# Editing a minibinder against an EthD domain-containing protein

The target, an EthD domain-containing protein from Helotiales: MSCATVTILYPSGSDINFDMSYYLSSHMPMLLKSWKSYGLTNYTVSKPAEGPYVCICYLNFSSFEGFKKASEGPERKAIREDVQNYTNSKVVLVPAEVVGSV

The starting design, an 80-residue minibinder: SLAERLLAVVDTFIERNSGISDEAAAELRSIVESFAEDYSEEKEEELIEAIEEVRELYEEEGLSDEELVDALRIRLFFAQ

Computed backbone of the complex, before any changes:
């Protein structure tokens, strides 16, 4: 199994709120702690220069299979339920197998 | 129960799509049963909508069994 990326997209909108401070200080540390054993190695959080997203997070997994196991794991409920604490955006999840890098 | 109602939606989808293998059908049902344990009854509409979105994607794009199963898992993870 090759490495995987998981892109997490938060769509922007006039009625969308996103608490970046909570996301960086609380949500993402919890997510990393929860999914490290499944091969989550690191993440990058970006604030887009312009729409249509208010935040983009890039997760790196050592394997796509690790992400599949993480998504089925017992930690998923707590991770999902925490979203309401930082945004009302409808999260979009784009997992992908890495097919090349430099 | 929430599981029974979600399974009814999935079963209707499976029955309408003979190209879905028995193995994939079992996995789709298992995924729905598993996620029904995560959510309260008040999330039923969001969960049904997620399943219906996967059905639409399958019918429009012609997903493989593996792609279909992955799509369902992903959509139910963040059902809103």
């Amino acid at each position: 199994m090759s490495c995987a990326t998981v892109t997490i997209l938060y769509p922007s909108g006039s009625d969308i709120n996103f608490d970046m401070s909570y996301y960086l200080s609380s949500h993402m540390p919890m997510l990393l702690k929860s999914w490290k054993s499944y091969g989550l190695t690191n993440y990058t959080v970006s604030k887009p220069a312009e729409g249509p997203y208010v935040c983009i997070c890039y997760l790196n997994f050592s394997s796509f299979e690790g992400f599949k196991k993480a998504s089925e794991g017992p930690e998923r409920k707590a991770i999902r339920e925490d979203v309401q604490n930082y945004t009302n955006s409808k999260v979009v999840l784009v997992p992908a197998e890495v097919v090349g890098s430099v | 129960s929430l599981a029974e109602r979600l399974l009814a939606v999935v079963d209707t989808f499976i029955e309408r799509n003979s190209g879905i293998s028995d193995e994939a059908a079992a996995e789709l049902r298992s995924i729905v049963e598993s996620f029904a344990e995560d959510y309260s009854e008040e999330k039923e509409e969001e969960l049904i909508e997620a399943i219906e979105e996967v059905r639409e994607l399958y019918e429009e794009e012609g997903l493989s069994d593996e792609e279909l199963v992955d799509a369902l898992r992903i959509r139910l993870f963040f059902a809103q």

The site combined a helical surface of the target, including W35 and residues from F64 to V83, with strand residues L93 and P95 and loop residues K90 and V91. The binder's fourth helix and tail laid I74, F77 and F78 against the hydrophobic part. Its second helix and the following loop faced the target's basic R76, K77 and R80. All structures here were computed, and every effect on binding was judged from those models, with nothing measured.

Step 1. The first edit was I74V, in the binder's fourth helix, where the isoleucine rested on target L93 and P95. The way I see it, the edit was a non-event for predicted binding. Valine kept both contacts, which suggests that the extra carbon was dispensable. Nearby, target K68 lost its salt bridge to binder D70 and gained contact with binder R73. The starting sequence remained the working design.

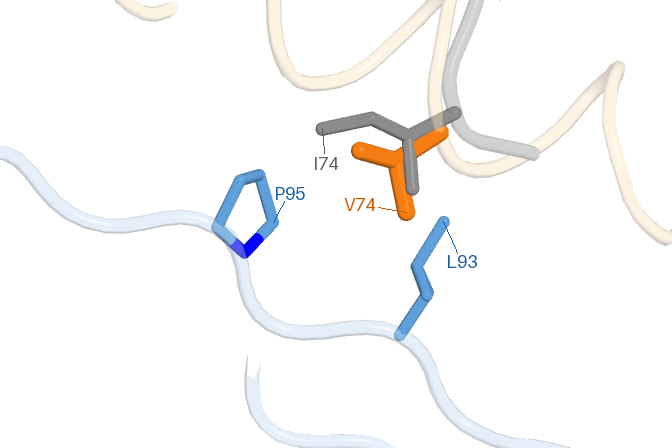
I74V beside target L93 and P95, with the old side chain in gray, the new one in orange and target residues in blue. Throughout, dashed lines are the polar contacts of just the one model drawn; a bond that most other predictions lack is treated as absent in the text.

Step 2. F35L+Q80S changed a second-helix phenylalanine that lay against target R76 and the terminal glutamine, which touched target K90. In silico, the pair lowered affinity sharply, and it was dropped. No reliable complex emerged, so there were no new contacts to read. Losing a flat ring against the arginine may have mattered, but this step could not separate the two edits.

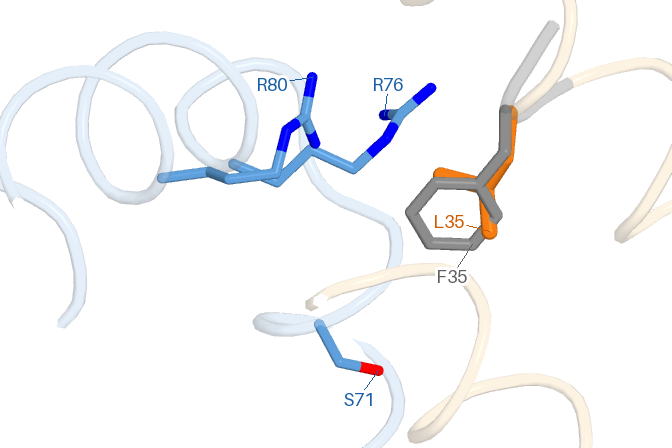
F35L with target S71, R76 and R80.

Step 3. Next came L76V+F78M. Binder L76, in the fourth helix, only grazed target R80, while F78, just past that helix, packed against target R80, V91 and L93. The predicted affinity of this variant trailed that of the working design by a wide margin. The binder could not be placed with confidence. I suspect the loss of the ring, given how much it touched, although valine is also a poorer helix former than leucine.

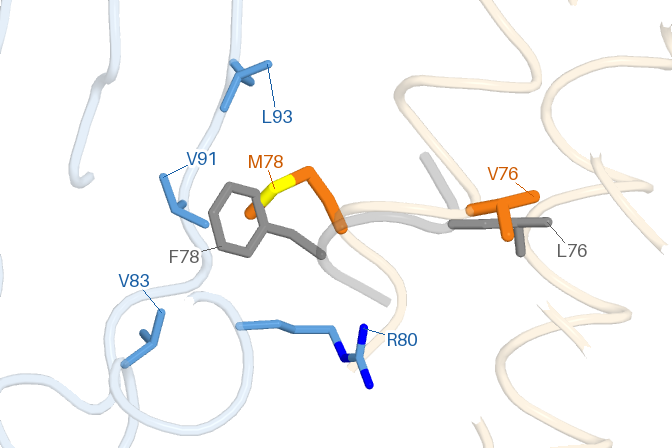
L76V+F78M with target R80, V83, V91 and L93.

Step 4. I74F+F77Y enlarged two fourth-helix residues. Binder I74 sat on target L93 and P95, and F77 lay against target W35, S71 and R76, with a backbone hydrogen bond to R80. Adding the pair was predicted to make binding far weaker. The model gave no trustworthy arrangement. A ring at 74 may have been too bulky, or the tyrosine hydroxyl may have been costly to bury.

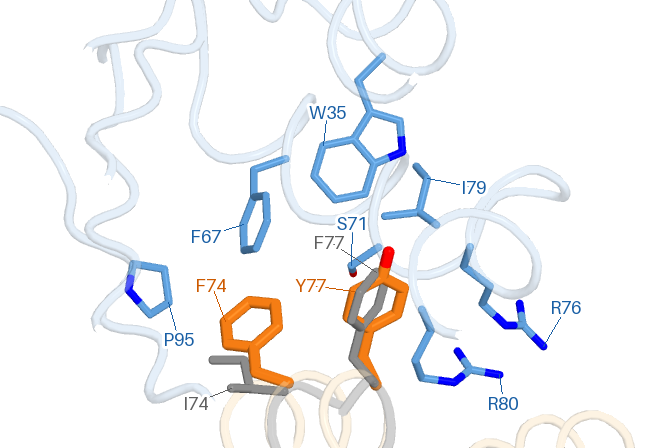
I74F+F77Y among target W35, F67, S71, R76, I79, R80 and P95.

Step 5. D38P replaced the aspartate at the end of the second helix, which formed salt bridges with target R76 and R80 and a backbone hydrogen bond with K77. As I read the prediction, this was a heavy loss for binding. It left no dependable model of the complex. Proline has neither a negative charge nor a backbone NH, so it probably gave up the arginine pairing and may have distorted the helix end as well.

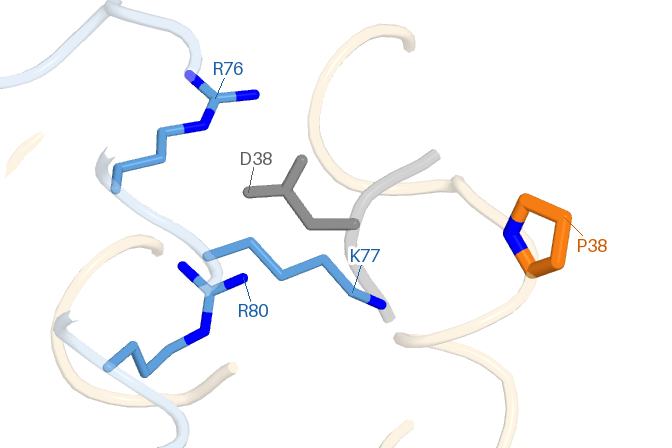
D38P laid onto the earlier design's pose, with target R76, K77 and R80.

Step 6. F35I changed only the binder phenylalanine that leaned on target R76. In silico, it reduced affinity greatly, and the binder found no well-defined position. Here the cost belonged to position 35 alone. Taken with the leucine in step 2, it suggests that an aliphatic side chain could not replace the aromatic face, whether against the arginine or in the binder's own packing.

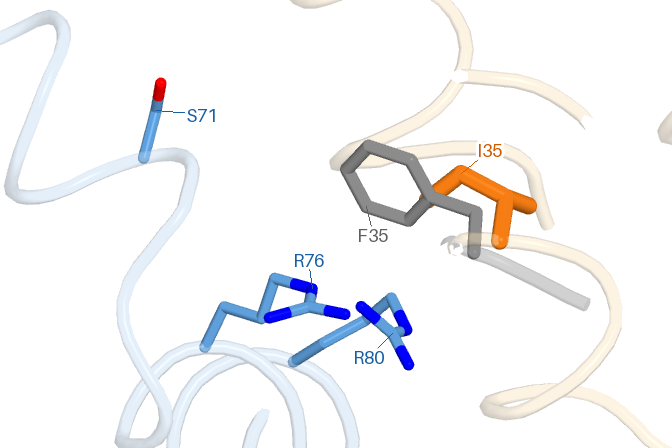
F35I with target S71, R76 and R80.

Step 7. I74T put a small, partly polar residue where the binder's isoleucine met target L93 and P95. The computed affinity exceeded that of the working design, and I74T was carried forward. Threonine kept both contacts, binder F77 now reached target L93, and binder D38 lost its backbone hydrogen bond to target K77. The helix may have settled a little differently. Since the similarly sized valine had been neutral, the hydroxyl presumably mattered, though the contacts did not show how.

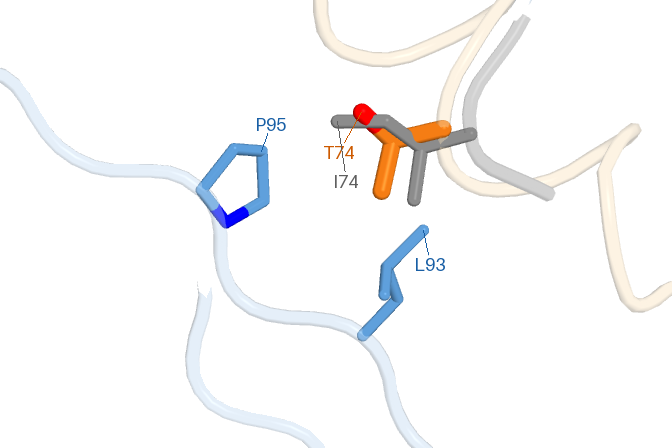
I74T beside target L93 and P95.

Step 8. D38E+Y39W altered the aspartate that bridged target R76 and R80 and the adjacent loop tyrosine, which both packed against R80 and hydrogen-bonded to it. Adding these edits was expected to weaken binding severely. No convincing complex was found. Glutamate preserved the charge, so the trouble may have been its longer reach, the bulk of the tryptophan, or both.

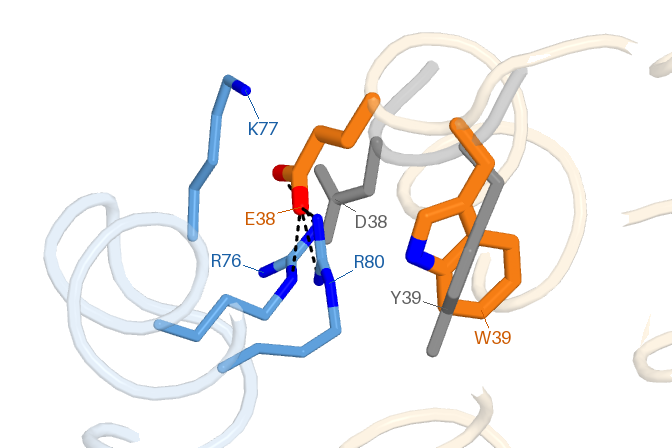
D38E+Y39W with target R76, K77 and R80.

Step 9. D38E+R73D lengthened the same arginine-bridging aspartate and reversed a charge in the fourth helix. Binder R73 had touched target S71 and formed a salt bridge with E72, while lying near the like-charged K68. To my eye, the pair was a major loss for modelled binding. The binder's placement became uncertain. An aspartate at 73 would plausibly repel target E72, but D38E was shared with step 8 and could also have been responsible.

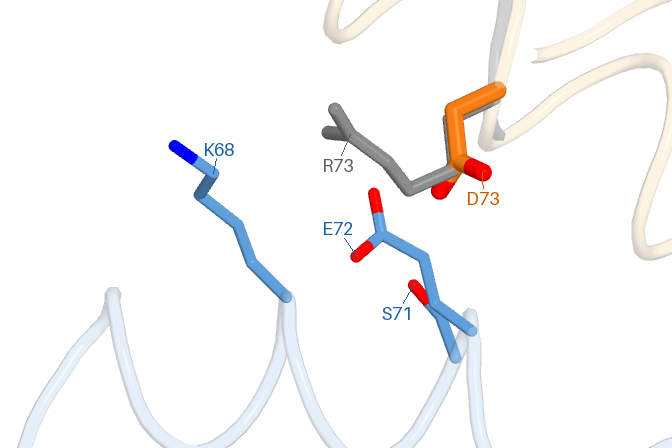
R73D laid onto the earlier design's pose, with target K68, S71 and E72.

Step 10. In E49A+F77M, the third-helix glutamate had no lasting contact with the target, whereas the phenylalanine touched target W35, S71, R76, I79 and L93. In silico, the pair raised affinity, and both edits joined the working design. Methionine kept all those partners except I79, along with the backbone hydrogen bond to target R80, and binder D38 regained its backbone bond to target K77. A flexible hydrophobic chain may have fitted this hollow more easily than a ring, though alanine could have helped by stabilizing its helix.

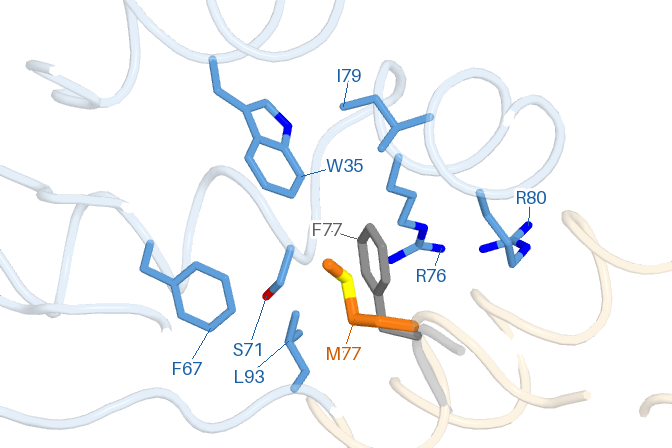
F77M among target W35, F67, S71, R76, I79, R80 and L93.

Step 11. Y39F removed the hydroxyl from the binder tyrosine that lay against target R80 and hydrogen-bonded to it. The predicted affinity fell below that of the working design, so the edit was set aside. Phenylalanine still packed against the arginine but made no hydrogen bond, which is the simplest explanation for the cost in this background.

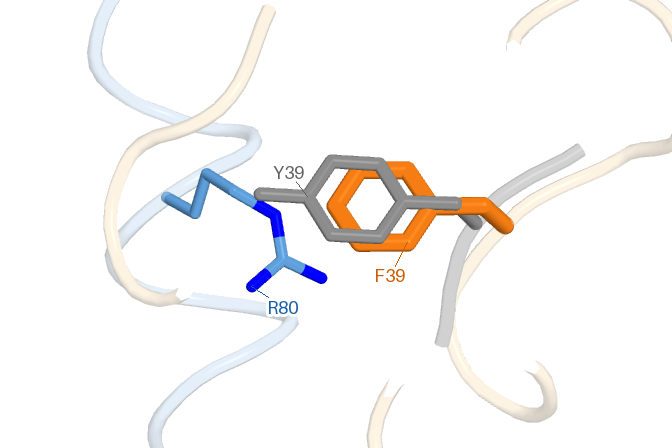
Y39F beside target R80.

Step 12. D38L+D70Q neutralized two binder aspartates. D38 paired with target R76 and R80, while D70, in the fourth helix, by now only brushed target F64 and K68. Adding the two edits was predicted to make binding much weaker, and no credible bound structure remained. I would look first at position 38, where leucine offered the two arginines no countercharge, although D70Q was not tested alone.

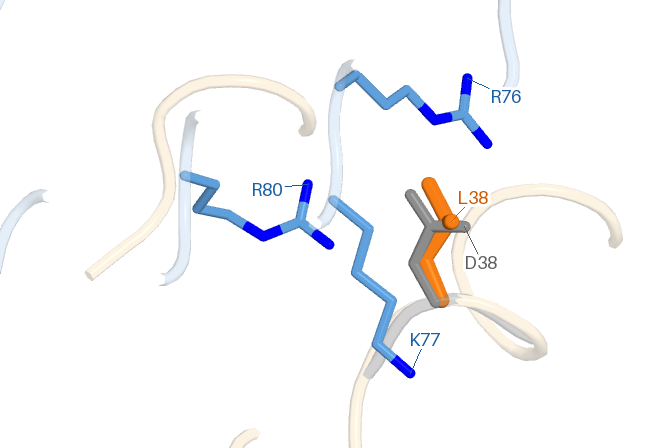
D38L laid onto the earlier design's pose, with target R76, K77 and R80.

Step 13. R73H+M77H placed two histidines on the fourth helix. The arginine had touched target K68 and S71 and paired with E72, and the methionine had nestled against target W35, S71, R76 and L93. The way I see it, this was a large loss for predicted binding. The complex was too uncertain to inspect. Histidine is short and mostly uncharged, so it probably could not maintain the salt bridge at 73, and its polar ring may have suited the hollow at 77 poorly.

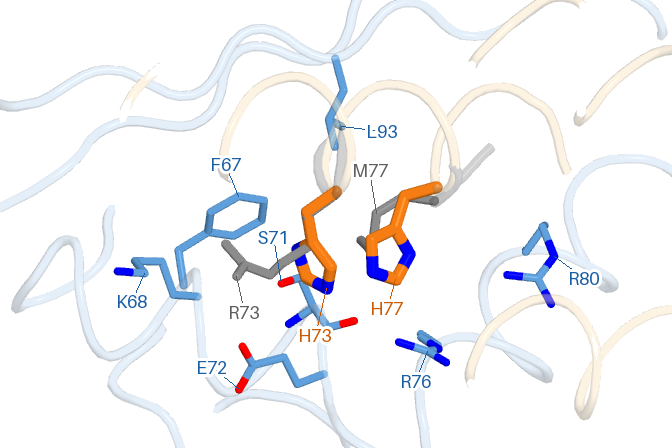
R73H+M77H laid onto the earlier design's pose, with target F67, K68, S71, E72, R76, R80 and L93.

Step 14. Y39F+A79P again changed the tyrosine bonded to target R80, this time with a tail alanine that had no persistent target contact. In silico, the combination raised affinity, and both edits were kept. Binder F39 packed against target R80 without a hydrogen bond, and P79 just grazed the same arginine. Because Y39F alone had hurt this same working design, the gain pointed to the proline, by itself or in concert with F39. It may have stiffened the tail next to binder F78, since its slight contact hardly explained the result.

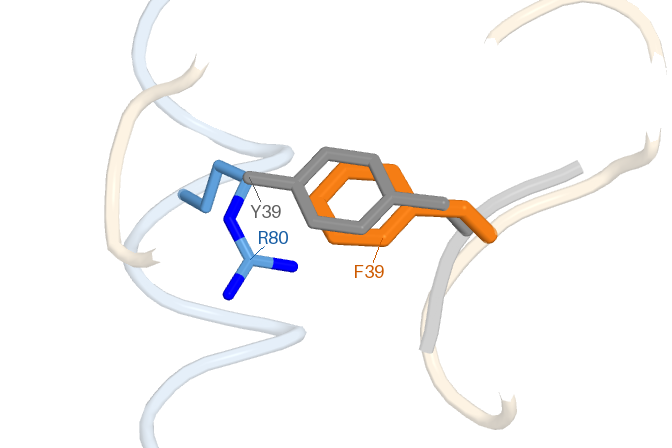
Y39F with target R80.

Step 15. V10A+S34N changed a first-helix valine with no regular target contact and a second-helix serine that held target R76 through both backbone and side-chain hydrogen bonds. The modelled affinity trailed that of the working design. Asparagine retained only the backbone bond, suggesting that serine's short hydroxyl had the better geometry. V10A might also have loosened the binder's own packing.

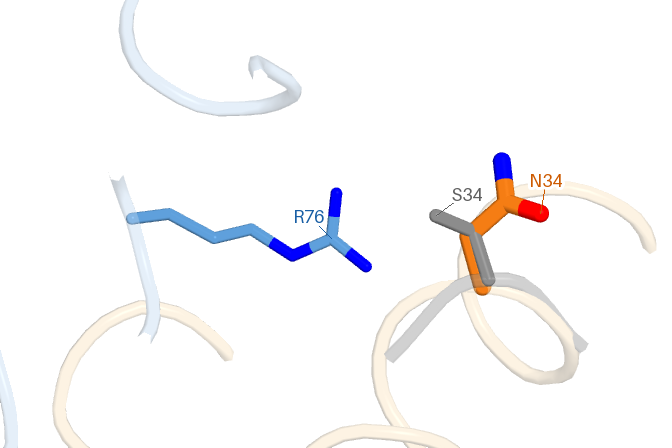
S34N beside target R76.

Step 16. S34A+E37L changed that same serine on target R76, along with a second-helix glutamate that lightly touched target K77. Adding the pair was predicted to make binding weaker. Alanine kept only the backbone bond, and leucine found no stable partner. A new hydrogen bond from binder Q80 to the backbone of target V91 evidently did not compensate. Both variants at 34 had lost the same side-chain bond, which implicated the hydroxyl, though neither isolated it.

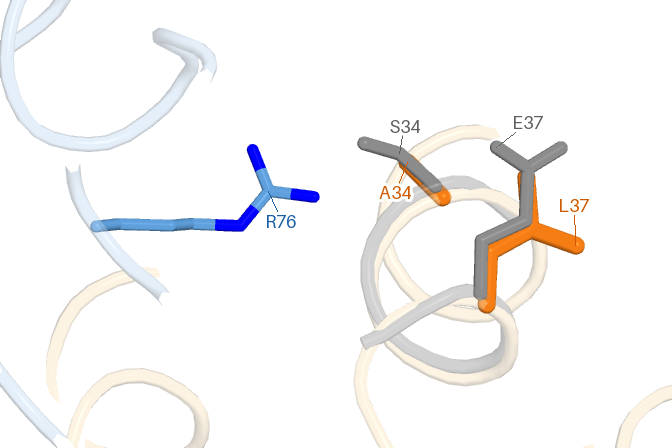
S34A+E37L with target R76.

Step 17. K43D+D70M changed a third-helix lysine that made no consistent target contact and the fourth-helix aspartate, which now rested on target F64. As I read it, the pair was a gain for predicted binding, and it entered the working design. Methionine reached both F64 and P95 of the target, a nonpolar patch that probably suited it better than a carboxylate. Binder E53 gained a salt bridge to target K90, and binder R73 hydrogen-bonded to target S71 and was no longer close to K68. Binder M77 exchanged its contact with target R76 for one with F67. K43D may have contributed by making the binder more negative toward a basic site, so the credit could not be divided.

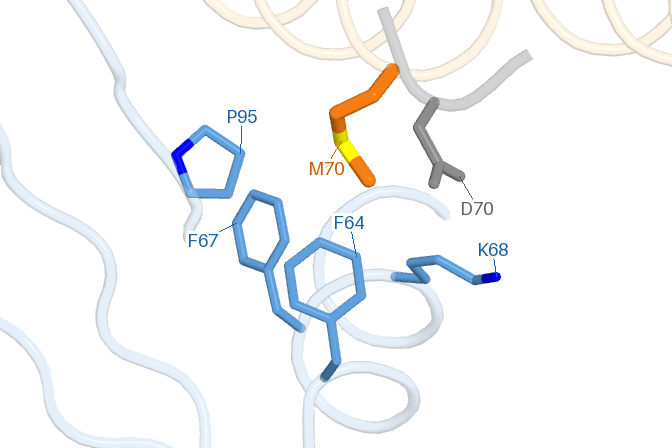
D70M with target F64, F67, K68 and P95.

The best design overall came from step 17. It carried Y39F+K43D+E49A+D70M+I74T+F77M+A79P and was predicted to bind far better than the starting design, with a confidently modelled interface.

Its sequence: SLAERLLAVVDTFIERNSGISDEAAAELRSIVESFAEDFSEEDEEELIAAIEEVRELYEEEGLSDEELVMALRTRLMFPQ

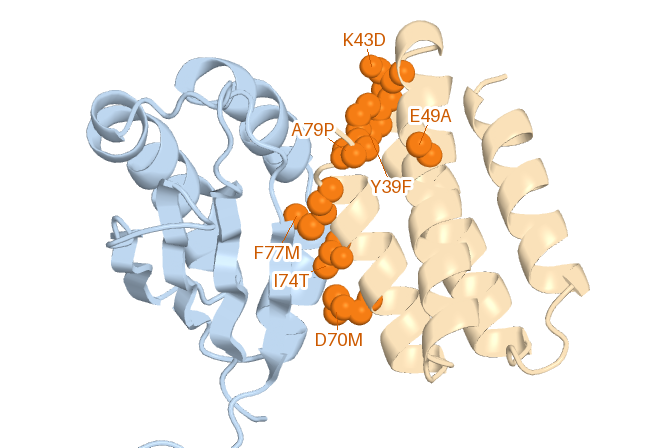
The whole final complex, with the target in pale blue, the binder in pale orange and side chains that differ from the start as orange spheres.

The predictions favored a binder that served both the basic and the hydrophobic parts of this site. Around target R76 and R80, they favored serine at binder position 34, phenylalanine at 35 and aspartate at 38, offering the arginines a hydroxyl, a flat ring and a negative charge. Every variant that replaced F35 or D38 fared far worse. Position 39 supplied another ring against target R80, with tyrosine preferred in the direct comparison and phenylalanine accepted alongside proline at 79.

On the hydrophobic part, the models favored methionine at binder position 70 against target F64 and P95, threonine at 74 against L93 and P95, methionine at 77 against W35, F67 and L93, and phenylalanine at 78 against V83, V91 and L93. Salt bridges from binder R73 to target E72 and from binder E53 to target K90 completed the interface. The clearest things to avoid were isoleucine at 35 and proline at 38. On the less direct evidence of paired edits, the predictions also argued against larger aromatics at 39, 74 and 77, histidine at 77, and giving up the hydroxyl at 34, the positive charge at 73 or the ring at 78.